# Nanobody substitutions against sporulation protein YabP

The target is sporulation protein YabP from Halobacteroidaceae.

Target sequence: MEDNKEQKLTLSNREYLELTGVTEVINFTEDAILLESNLGNLTISGENLHVKHLDLENSQLVVTGYVTELKYNQEGKAENFIKRLFK

Starting nanobody, numbered sequentially along the chain: QVQLVESGGGSVQAGGSLRLSCAASGNTFILLAMGWFRQGPGKEREGVASILTYSGSTYYTDSVKGRFTISQDNAKNTIYLQMNSLKPEDTAMYFCAGSSSARPGQLAPEEYQYWGRGTQVTVSS

In silico complex, binder last:
């Protein structure tokens, strides 16, 4: 909603993740959460992931569980996979 | 894997009430939204009511506002649809649906990934 809002990500002990700037939860599973954010799409990977708090009006997400990866994904990744071979 | 099972359908006179239940089982932690859809004779499936499981926020299609109430019991992984002041035009197969998206739109069926088998509601004049 606020397109110039800052994003803050805090991961405590790899088991408590606080994130601001979240605009949508695209897909949520115990092993992965795919998010839209003000800084691009974000994938959180882990084990036993649970949403502890979600407030999209204030762009806030709190996740518990064991986090193994935090990745900002590139737009159009599936169609552009072959282009990655250039580098 | 998530399964949704509806119950509570049946026949009722106009002006009556029914309460539908939808029990979710399996990996229910992924359900960020749930809702009720219906398909009447000769009509397309339409959204009736939805609830965001993480906030409790609800949405209703205009034709049921003030008459239907969606609610949830997270301890039982169950949502309900309390249907009051029923009208013959409410006659339909009612489906429970779930979504792993946080905001699956205003009752857009394409935003829901998990579906029950449906329960029939018949309202006679």
């Amino acid at each position: 909603m606020e397109d110039n809002k800052e994003q803050k990500l805090t991961l405590s002990n790899r088991e408590y993740l606080e994130l601001t700037g979240v605009t949508e939860v695209i897909n949520f599973t115990e092993d992965a959460i795919l998010l839209e954010s003000n800084l691009g799409n974000l994938t959180i990977s882990g084990e036993n992931l649970h949403v502890k708090h979600l407030d999209l009006e204030n762009s806030q997400l709190v996740v518990t569980g064991y986090v193994t990866e935090l990745k900002y994904n590139q737009e159009g990744k599936a169609e552009n996979f072959i282009k990655r071979l250039f580098k | 894997q998530v399964q949704l099972v509806e119950s509570g359908g049946g026949s009722v006179q106009a002006g009556g009430s029914l309460r539908l239940s939808c029990a979710a089982s399996g990996n229910t932690f992924i359900l960020l939204a749930m809702g009720w859809f219906r398909q009447g004779p000769g009509k397309e499936r339409e959204g009736v009511a939805s609830i965001l499981t993480y906030s409790g926020s609800t949405y209703y299609t205009d034709s049921v506002k003030g008459r239907f109430t969606i609610s949830q019991d997270n301890a039982k992984n169950t949502i309900y649809l309390q249907m009051n002041s029923l009208k013959p035009e409410d006659t339909a197969m009612y489906f429970c649906a779930g979504s792993s998206s946080a905001r699956p739109g205003q009752l857009a069926p394409e935003e829901y990934q998990y579906w029950g088998r449906g329960t029939q509601v018949t309202v006679s004049s």

All structures and outcomes here are computed rather than measured, so read every effect on binding as a prediction.

## Leu32 to Ile, Ser101 to Leu

Problem: The starting nanobody has no reliable placement on the target, so its contacts are unknown. What happens when it receives Leu32 to Ile in the CDR1 loop and Ser101 to Leu in CDR3?

Solution: The variant ranks worse than the start. It also lacks a dependable pose, leaving no contacts to explain the loss.

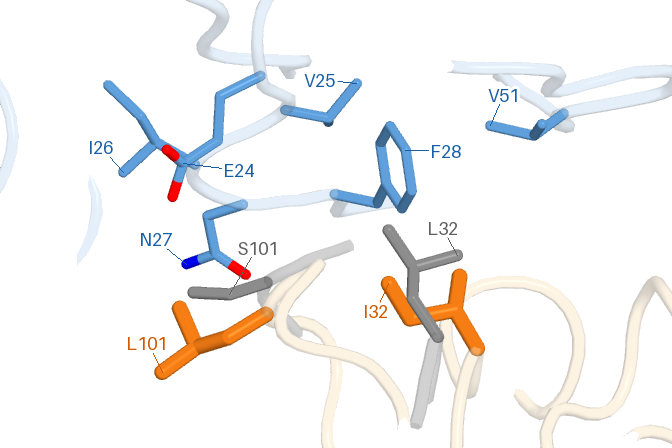
Leu32 to Ile and Ser101 to Leu, with old side chains gray, new ones orange, and target residues, including Val25, Ile26 and Phe28, blue. These views use one predicted model apiece and draw its polar contacts as dashes; the text follows the consensus of the predictions, so the two can differ.

## Phe29 to Arg, Ile30 to Leu, Ser101 to Asn

Problem: Phe29 to Arg and Ile30 to Leu alter the binder's CDR1, while Ser101 to Asn puts an amide in CDR3. How does this compare with the start?

Solution: It comes out behind in the prediction. Its placement remains uncertain, and the three effects cannot be separated.

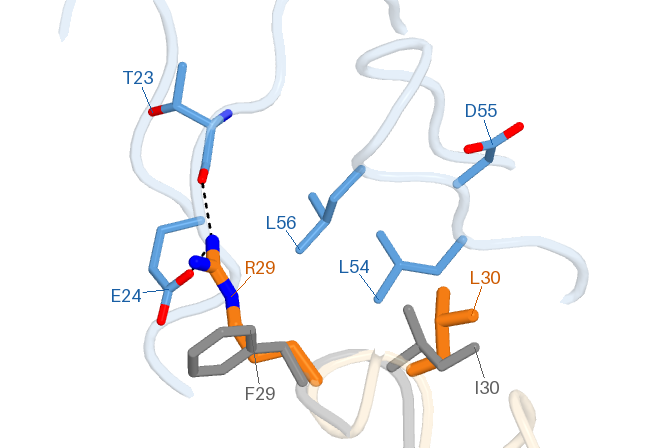
Phe29 to Arg and Ile30 to Leu near target Glu24, Leu54 and Asp55, with the old binder overlaid on the new pose.

## Tyr54 to Glu

Problem: In the starting binder's CDR2, Tyr54 to Glu exchanges an aromatic ring for a negative charge. Does that help?

Solution: The predicted effect is negative. Neither design settles convincingly on the target, so the cause is unclear.

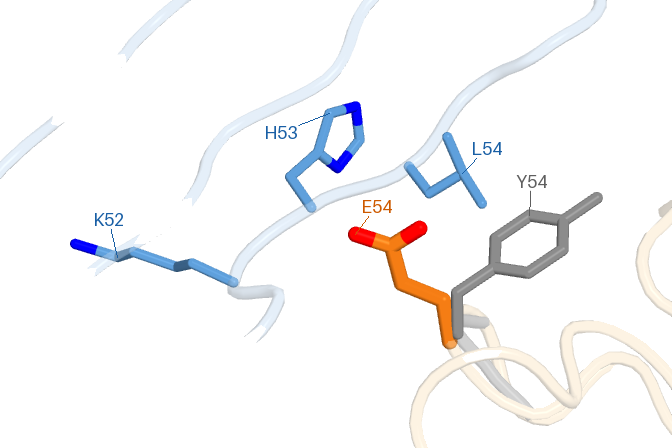
Tyr54 to Glu near target Lys52, His53 and Leu54, with the old binder overlaid on the new pose.

## Phe29 to Met, Tyr54 to Arg

Problem: Phe29 to Met and Tyr54 to Arg replace two binder rings with flexible chains, one positively charged. How does the pair fare?

Solution: This variant ranks worse, again without a trustworthy pose to interpret. The start remains the best design so far.

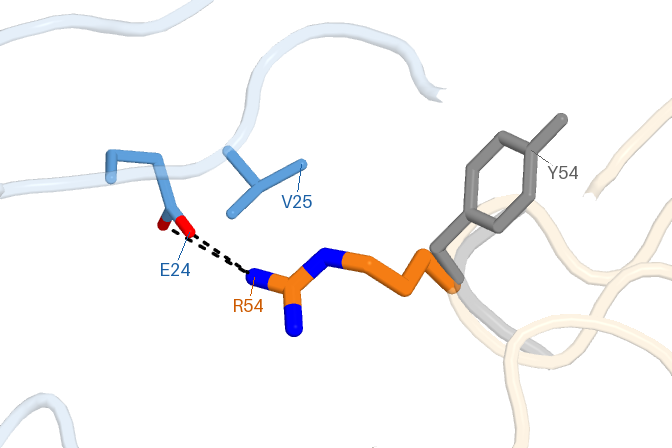
Tyr54 to Arg near target Glu24 and Val25, with the old binder overlaid on the new pose.

## Ser100 to Asp

Problem: What follows when Ser100 to Asp places a short acidic side chain in the starting binder's CDR3?

Solution: The variant falls behind in the prediction. No clear binding arrangement emerges to show why.

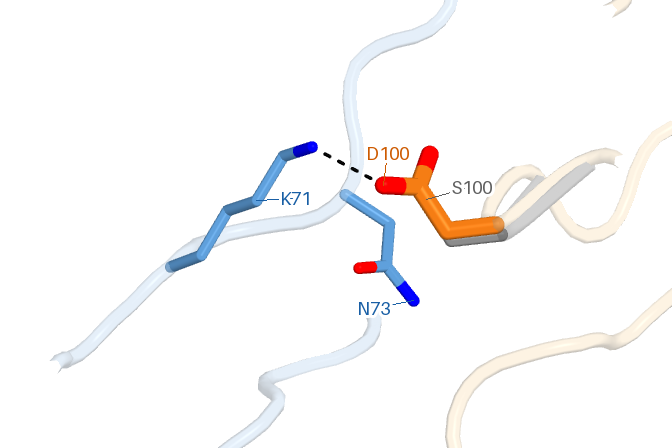
Ser100 to Asp near target Lys71 and Asn73, with the old binder overlaid on the new pose.

## Phe29 to Thr, Leu32 to Ala, Ser101 to Gly

Problem: Phe29 to Thr, Leu32 to Ala and Ser101 to Gly each make a binder residue smaller. What is their combined effect?

Solution: Together they have a negative predicted effect. The pose is still unresolved, and no single substitution can be blamed.

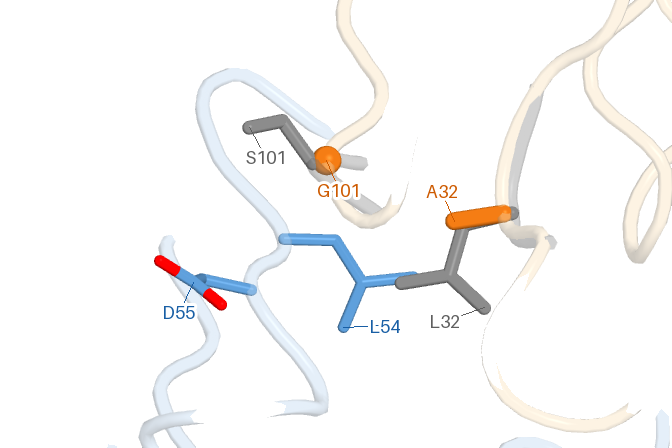
Leu32 to Ala and Ser101 to Gly near target Leu54 and Asp55, with the old binder overlaid on the new pose.

## Phe29 to Ser

Problem: Phe29 to Ser alone swaps a large hydrophobic side chain in the binder's CDR1 for a small polar one. Where does this rank against the start?

Solution: It ranks far better and becomes the best design so far. The nanobody now has a defined pose, in which Ser29 only grazes target Phe28 and His50. Such light contacts do not explain the gain, which may reflect a change in how the whole loop settles.

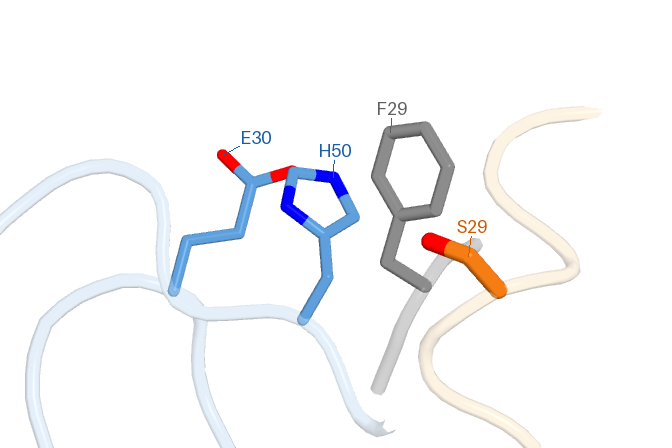
Phe29 to Ser beside target Glu30 and His50.

## Tyr54 to Trp

Problem: In the Ser29 design, binder Tyr54 hydrogen-bonds to the backbone of target Val51 and rests against Val51, Lys52 and Leu54. What does Tyr54 to Trp do?

Solution: The predicted effect is strongly negative, so tyrosine stays. The binder adopts a different pose, with Trp54 against target Phe28 and Leu54 and no hydrogen bond to Val51. The larger double ring may not fit the site that tyrosine occupies.

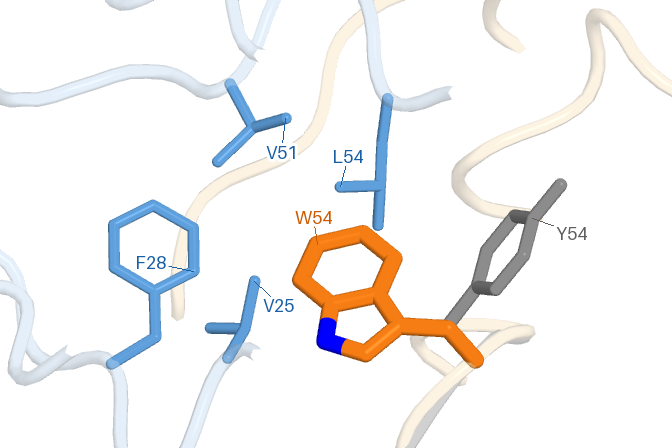
Tyr54 to Trp near target Phe28, Val51 and Leu54, with the old binder overlaid on the new pose.

## Leu32 to Ile, Ser101 to Tyr

Problem: Binder Leu32 nestles against target Val25, Phe28 and Val51, while binder Ser101 meets target Ile26. How do Leu32 to Ile and Ser101 to Tyr fare?

Solution: They come out far behind in the prediction, and the binder loses its reliable placement. Altered branching at the hydrophobic patch or a bulky ring beside target Ile26 could be responsible.

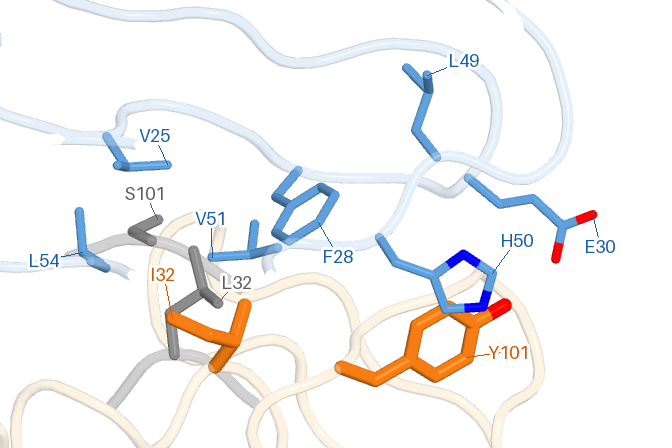
Leu32 to Ile and Ser101 to Tyr, with target residues including Val25, Phe28 and Val51.

## Ala108 to Arg

Problem: Ala108, in the binder's CDR3, makes no consistent contact with the target. Does Ala108 to Arg matter?

Solution: The variant ranks about the same and is not kept. Arg108 finds no lasting partner either, which probably explains the tolerance. Elsewhere, binder Arg103 gains a salt bridge with target Glu24, while binder Ser55 loses its packing against target Asp55.

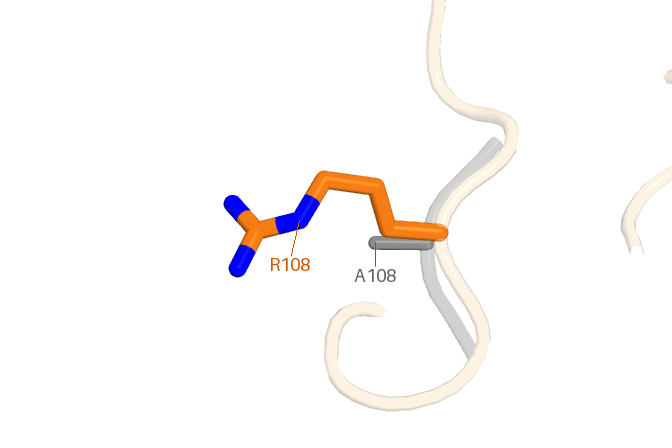
Ala108 to Arg, with no target residue near enough to draw.

## Ser55 to Thr

Problem: Binder Ser55, in CDR2, lies against target Asp55. Ser55 to Thr keeps the hydroxyl and adds a methyl group. What is the result?

Solution: The variant ranks far worse. Thr55 still lies against target Asp55, so the contacts do not account for the drop. One possibility is that this part of the loop has little tolerance for extra bulk.

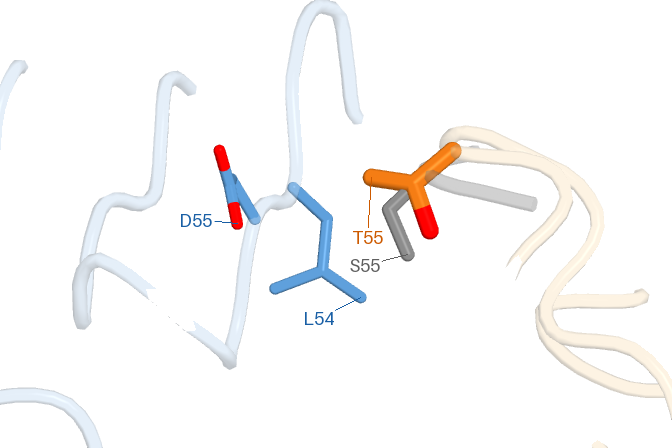
Ser55 to Thr beside target Leu54 and Asp55.

## Ser100 to Gln, Pro104 to Arg

Problem: Binder Ser100 hydrogen-bonds to target Asn27 and pairs backbone to backbone with target Phe28. Binder Pro104 just brushes target Thr23 and Leu56. How do Ser100 to Gln and Pro104 to Arg affect the Ser29 design?

Solution: The variant comes out ahead in the prediction, and both substitutions are carried forward. Gln100 keeps the backbone pairing and trades the Asn27 bond for another to the backbone of target Phe28. Arg104 leans on target Leu56 and forms a salt bridge with Glu57, while binder Ala102 gains packing against target Val25. Longer polar side chains plausibly reach new partners, though neither substitution can be credited alone.

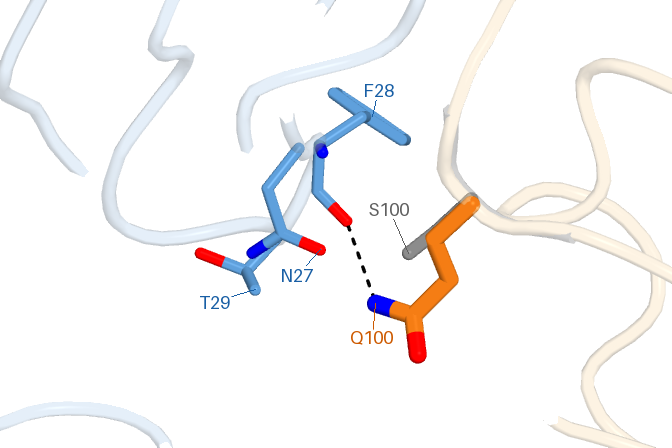
Ser100 to Gln beside target Asn27, Phe28 and Thr29.

## Ala102 to Phe

Problem: Binder Ala102 sits against target Val25, and their backbones share a hydrogen bond. What comes of enlarging this side chain with Ala102 to Phe?

Solution: The predicted effect is sharply negative, and no dependable pose remains. Backbone pairing holds chains close together, so there is probably too little room for a phenyl ring.

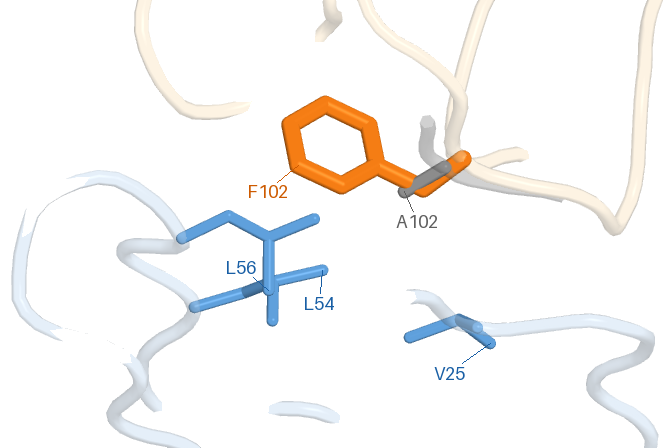
Ala102 to Phe with target Val25, Leu54 and Leu56.

## Ser29 to Phe, Tyr54 to His, Ser57 to Thr

Problem: Binder Ser29 skims target Phe28, Glu30 and His50. Binder Tyr54 rests on target Val51 and Leu54, and binder Ser57, in CDR2, grazes target Glu57. How do Ser29 to Phe, Tyr54 to His and Ser57 to Thr rank together?

Solution: They rank better, making this the best design so far. The restored Phe29 packs against all three residues that serine skims. His54 keeps tyrosine's packing partners, Thr57 stays marginal, and binder Ala102 loses its packing against target Val25.

Fuller contact at position 29 is a plausible reason, but it is not isolated. The same phenylalanine is present in the poorly placed starting design, so its value seems to depend on the surrounding sequence.

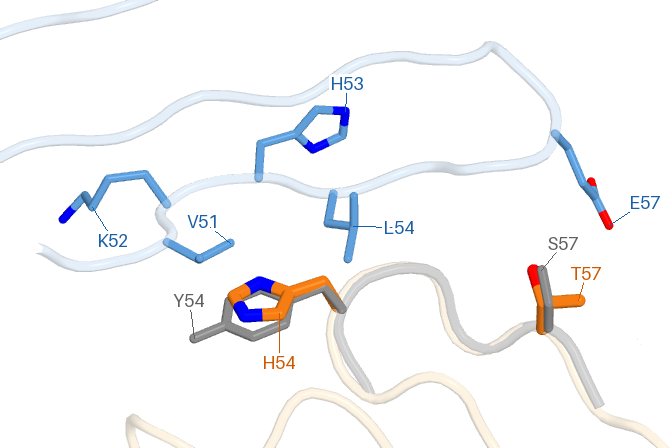
Tyr54 to His and Ser57 to Thr, with target residues including Val51, Leu54 and Glu57.

## Phe29 to Thr, Leu32 to Ile

Problem: Binder Phe29 now covers target Phe28, Glu30 and His50, and binder Leu32 meets target Val25, Phe28 and Val51. What do Phe29 to Thr and Leu32 to Ile bring?

Solution: This pair comes out behind in the prediction. Thr29 hydrogen-bonds to target Glu30 and still meets His50, but loses Phe28. Ile32 keeps leucine's partners, and binder His54 gains contact with target His53. The new contacts may not repay the lost aromatic packing, or isoleucine may fit less well.

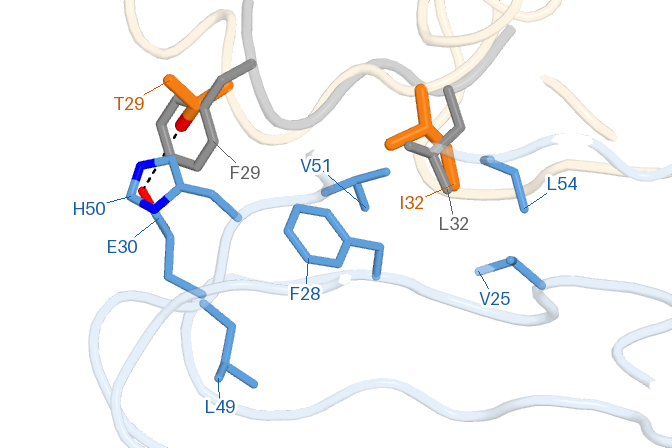
Phe29 to Thr and Leu32 to Ile, with target residues including Phe28, Glu30, His50 and Val51.

## Ser101 to Leu

Problem: In the best design so far, binder Ser101 hydrogen-bonds to the backbone of target Ile26. What is the effect of Ser101 to Leu alone?

Solution: It ranks worse. Leu101 makes only glancing contact with target Val25, Ile26 and Asn27, although binder Ala102 regains its packing against Val25. Leucine has no hydroxyl, and its bulk probably does little to make up for the missing hydrogen bond.

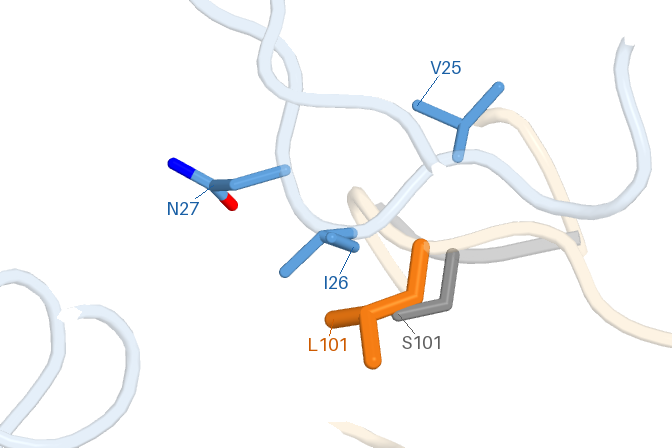
Ser101 to Leu beside target Val25, Ile26 and Asn27.

## Ser55 to His, Ser101 to Asp

Problem: Binder Ser55 contacts target Asp55, and binder Ser101 bonds to the backbone of target Ile26. How does the design respond to Ser55 to His and Ser101 to Asp?

Solution: It falls far behind in the prediction and can no longer be placed with confidence. Histidine may crowd CDR2, while charged aspartate cannot donate a hydrogen bond as serine's hydroxyl can. Either could contribute.

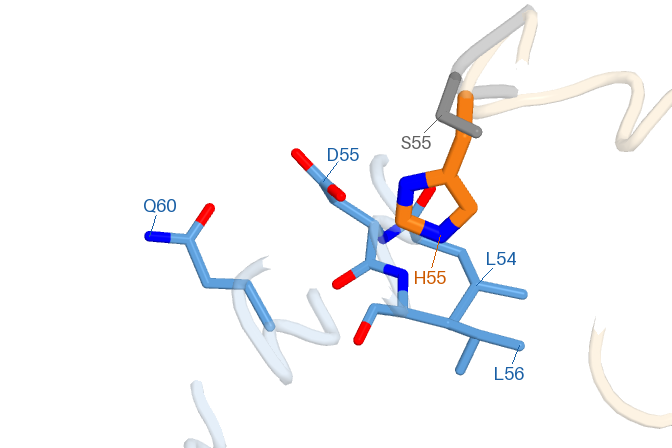
Ser55 to His near target Leu54, Asp55 and Leu56, with the variant overlaid on the earlier design's pose.

## Phe29 to Ile, Leu52 to Tyr, Thr57 to Asn

Problem: Binder Phe29 lies against target Phe28, Glu30 and His50. In CDR2, Leu52 meets target Leu56 and Thr57 brushes target Glu57. What follows from Phe29 to Ile, Leu52 to Tyr and Thr57 to Asn?

Solution: The predicted effect is strongly negative. Ile29 has no persistent target contact, Tyr52 still meets target Leu56, and Asn57 skims target Asp55 and Glu57. Binder His54 loses its packing against target Leu54, while binder Ala102 gains packing against target Val25. Lost packing in CDR1 and CDR2 is a likely cause, but each substitution's share is unknown.

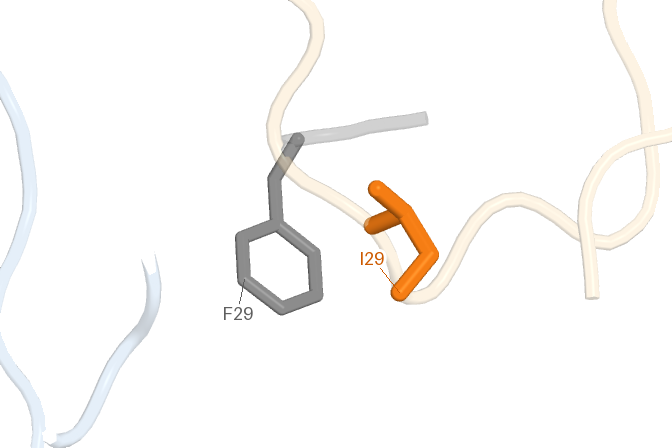
Phe29 to Ile, with the old binder overlaid on the new pose and no target residue near enough to draw.

## Phe29 to Leu, Ser55 to Met, Arg104 to Gln

Problem: Binder Phe29 contacts target Phe28, Glu30 and His50, and binder Ser55 meets target Asp55. In this design, binder Arg104 hydrogen-bonds to the backbone of target Leu56. How do Phe29 to Leu, Ser55 to Met and Arg104 to Gln fare?

Solution: The variant ranks far worse. Leu29 only grazes target Phe28 and His50, and Met55 stays against target Asp55. Gln104 loses the hydrogen bond and scarcely reaches target Leu56 and Glu57. Looser contact at positions 29 and 104, or added bulk at 55, may explain the decline.

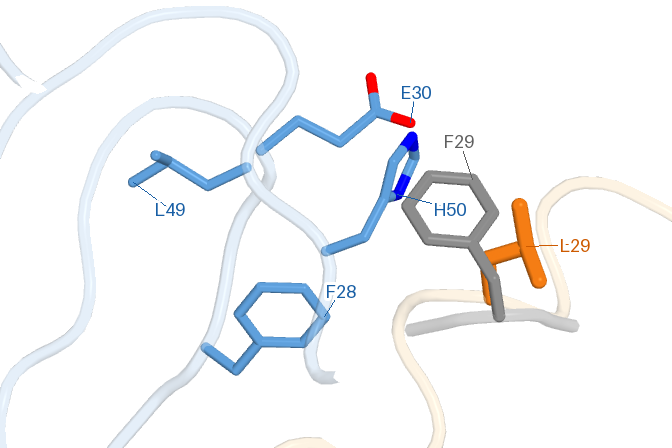
Phe29 to Leu beside target Phe28, Glu30, Leu49 and His50.

## What this target wants from a binder

The best design overall carries Tyr54 to His, Ser57 to Thr, Ser100 to Gln and Pro104 to Arg, with Phe29 restored. It ranks far better than the start and has a confidently predicted interface.

Final sequence: QVQLVESGGGSVQAGGSLRLSCAASGNTFILLAMGWFRQGPGKEREGVASILTHSGTTYYTDSVKGRFTISQDNAKNTIYLQMNSLKPEDTAMYFCAGSQSARRGQLAPEEYQYWGRGTQVTVSS

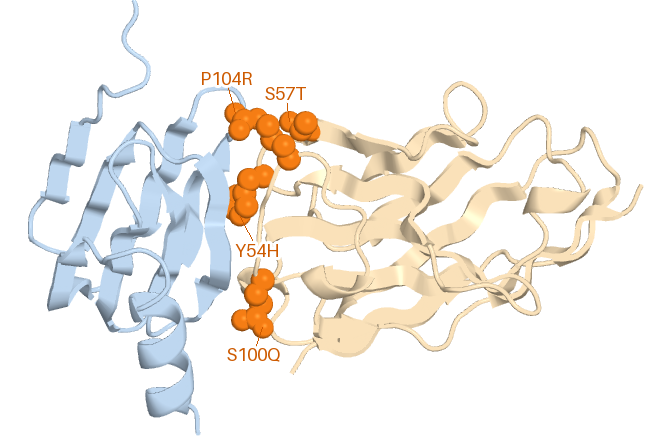
The whole final complex, with the target pale blue, the binder pale orange, and side chains that differ from the start as orange spheres.

The predictions favor a CDR3 that hydrogen-bonds along a target strand, with binder Gln100, Ser101 and Ala102 engaging the backbones of target Phe28, Ile26 and Val25, respectively. A small hydroxyl side chain suits position 101, and a small side chain suits 102. Long basic residues follow: Arg103 forms a salt bridge with target Glu24, and Arg104 reaches the backbone of target Leu56.

In the other loops, the predictions favor close packing. Binder Phe29, Ile30 and Leu32 gather around target Phe28, with Leu32 also meeting target Val25 and Val51. In CDR2, Leu52 meets target Leu56, a single ring at position 54 rests on target Val51 and Leu54, and little Ser55 fits against target Asp55.

The clearest things to avoid in the binder, each predicted to hurt on its own, are Trp or Glu at 54, Thr at 55, Asp at 100, Leu at 101 and Phe at 102. Replacing Phe29 or Leu32 in the final design also looks unfavorable, although that evidence comes only from combined substitutions.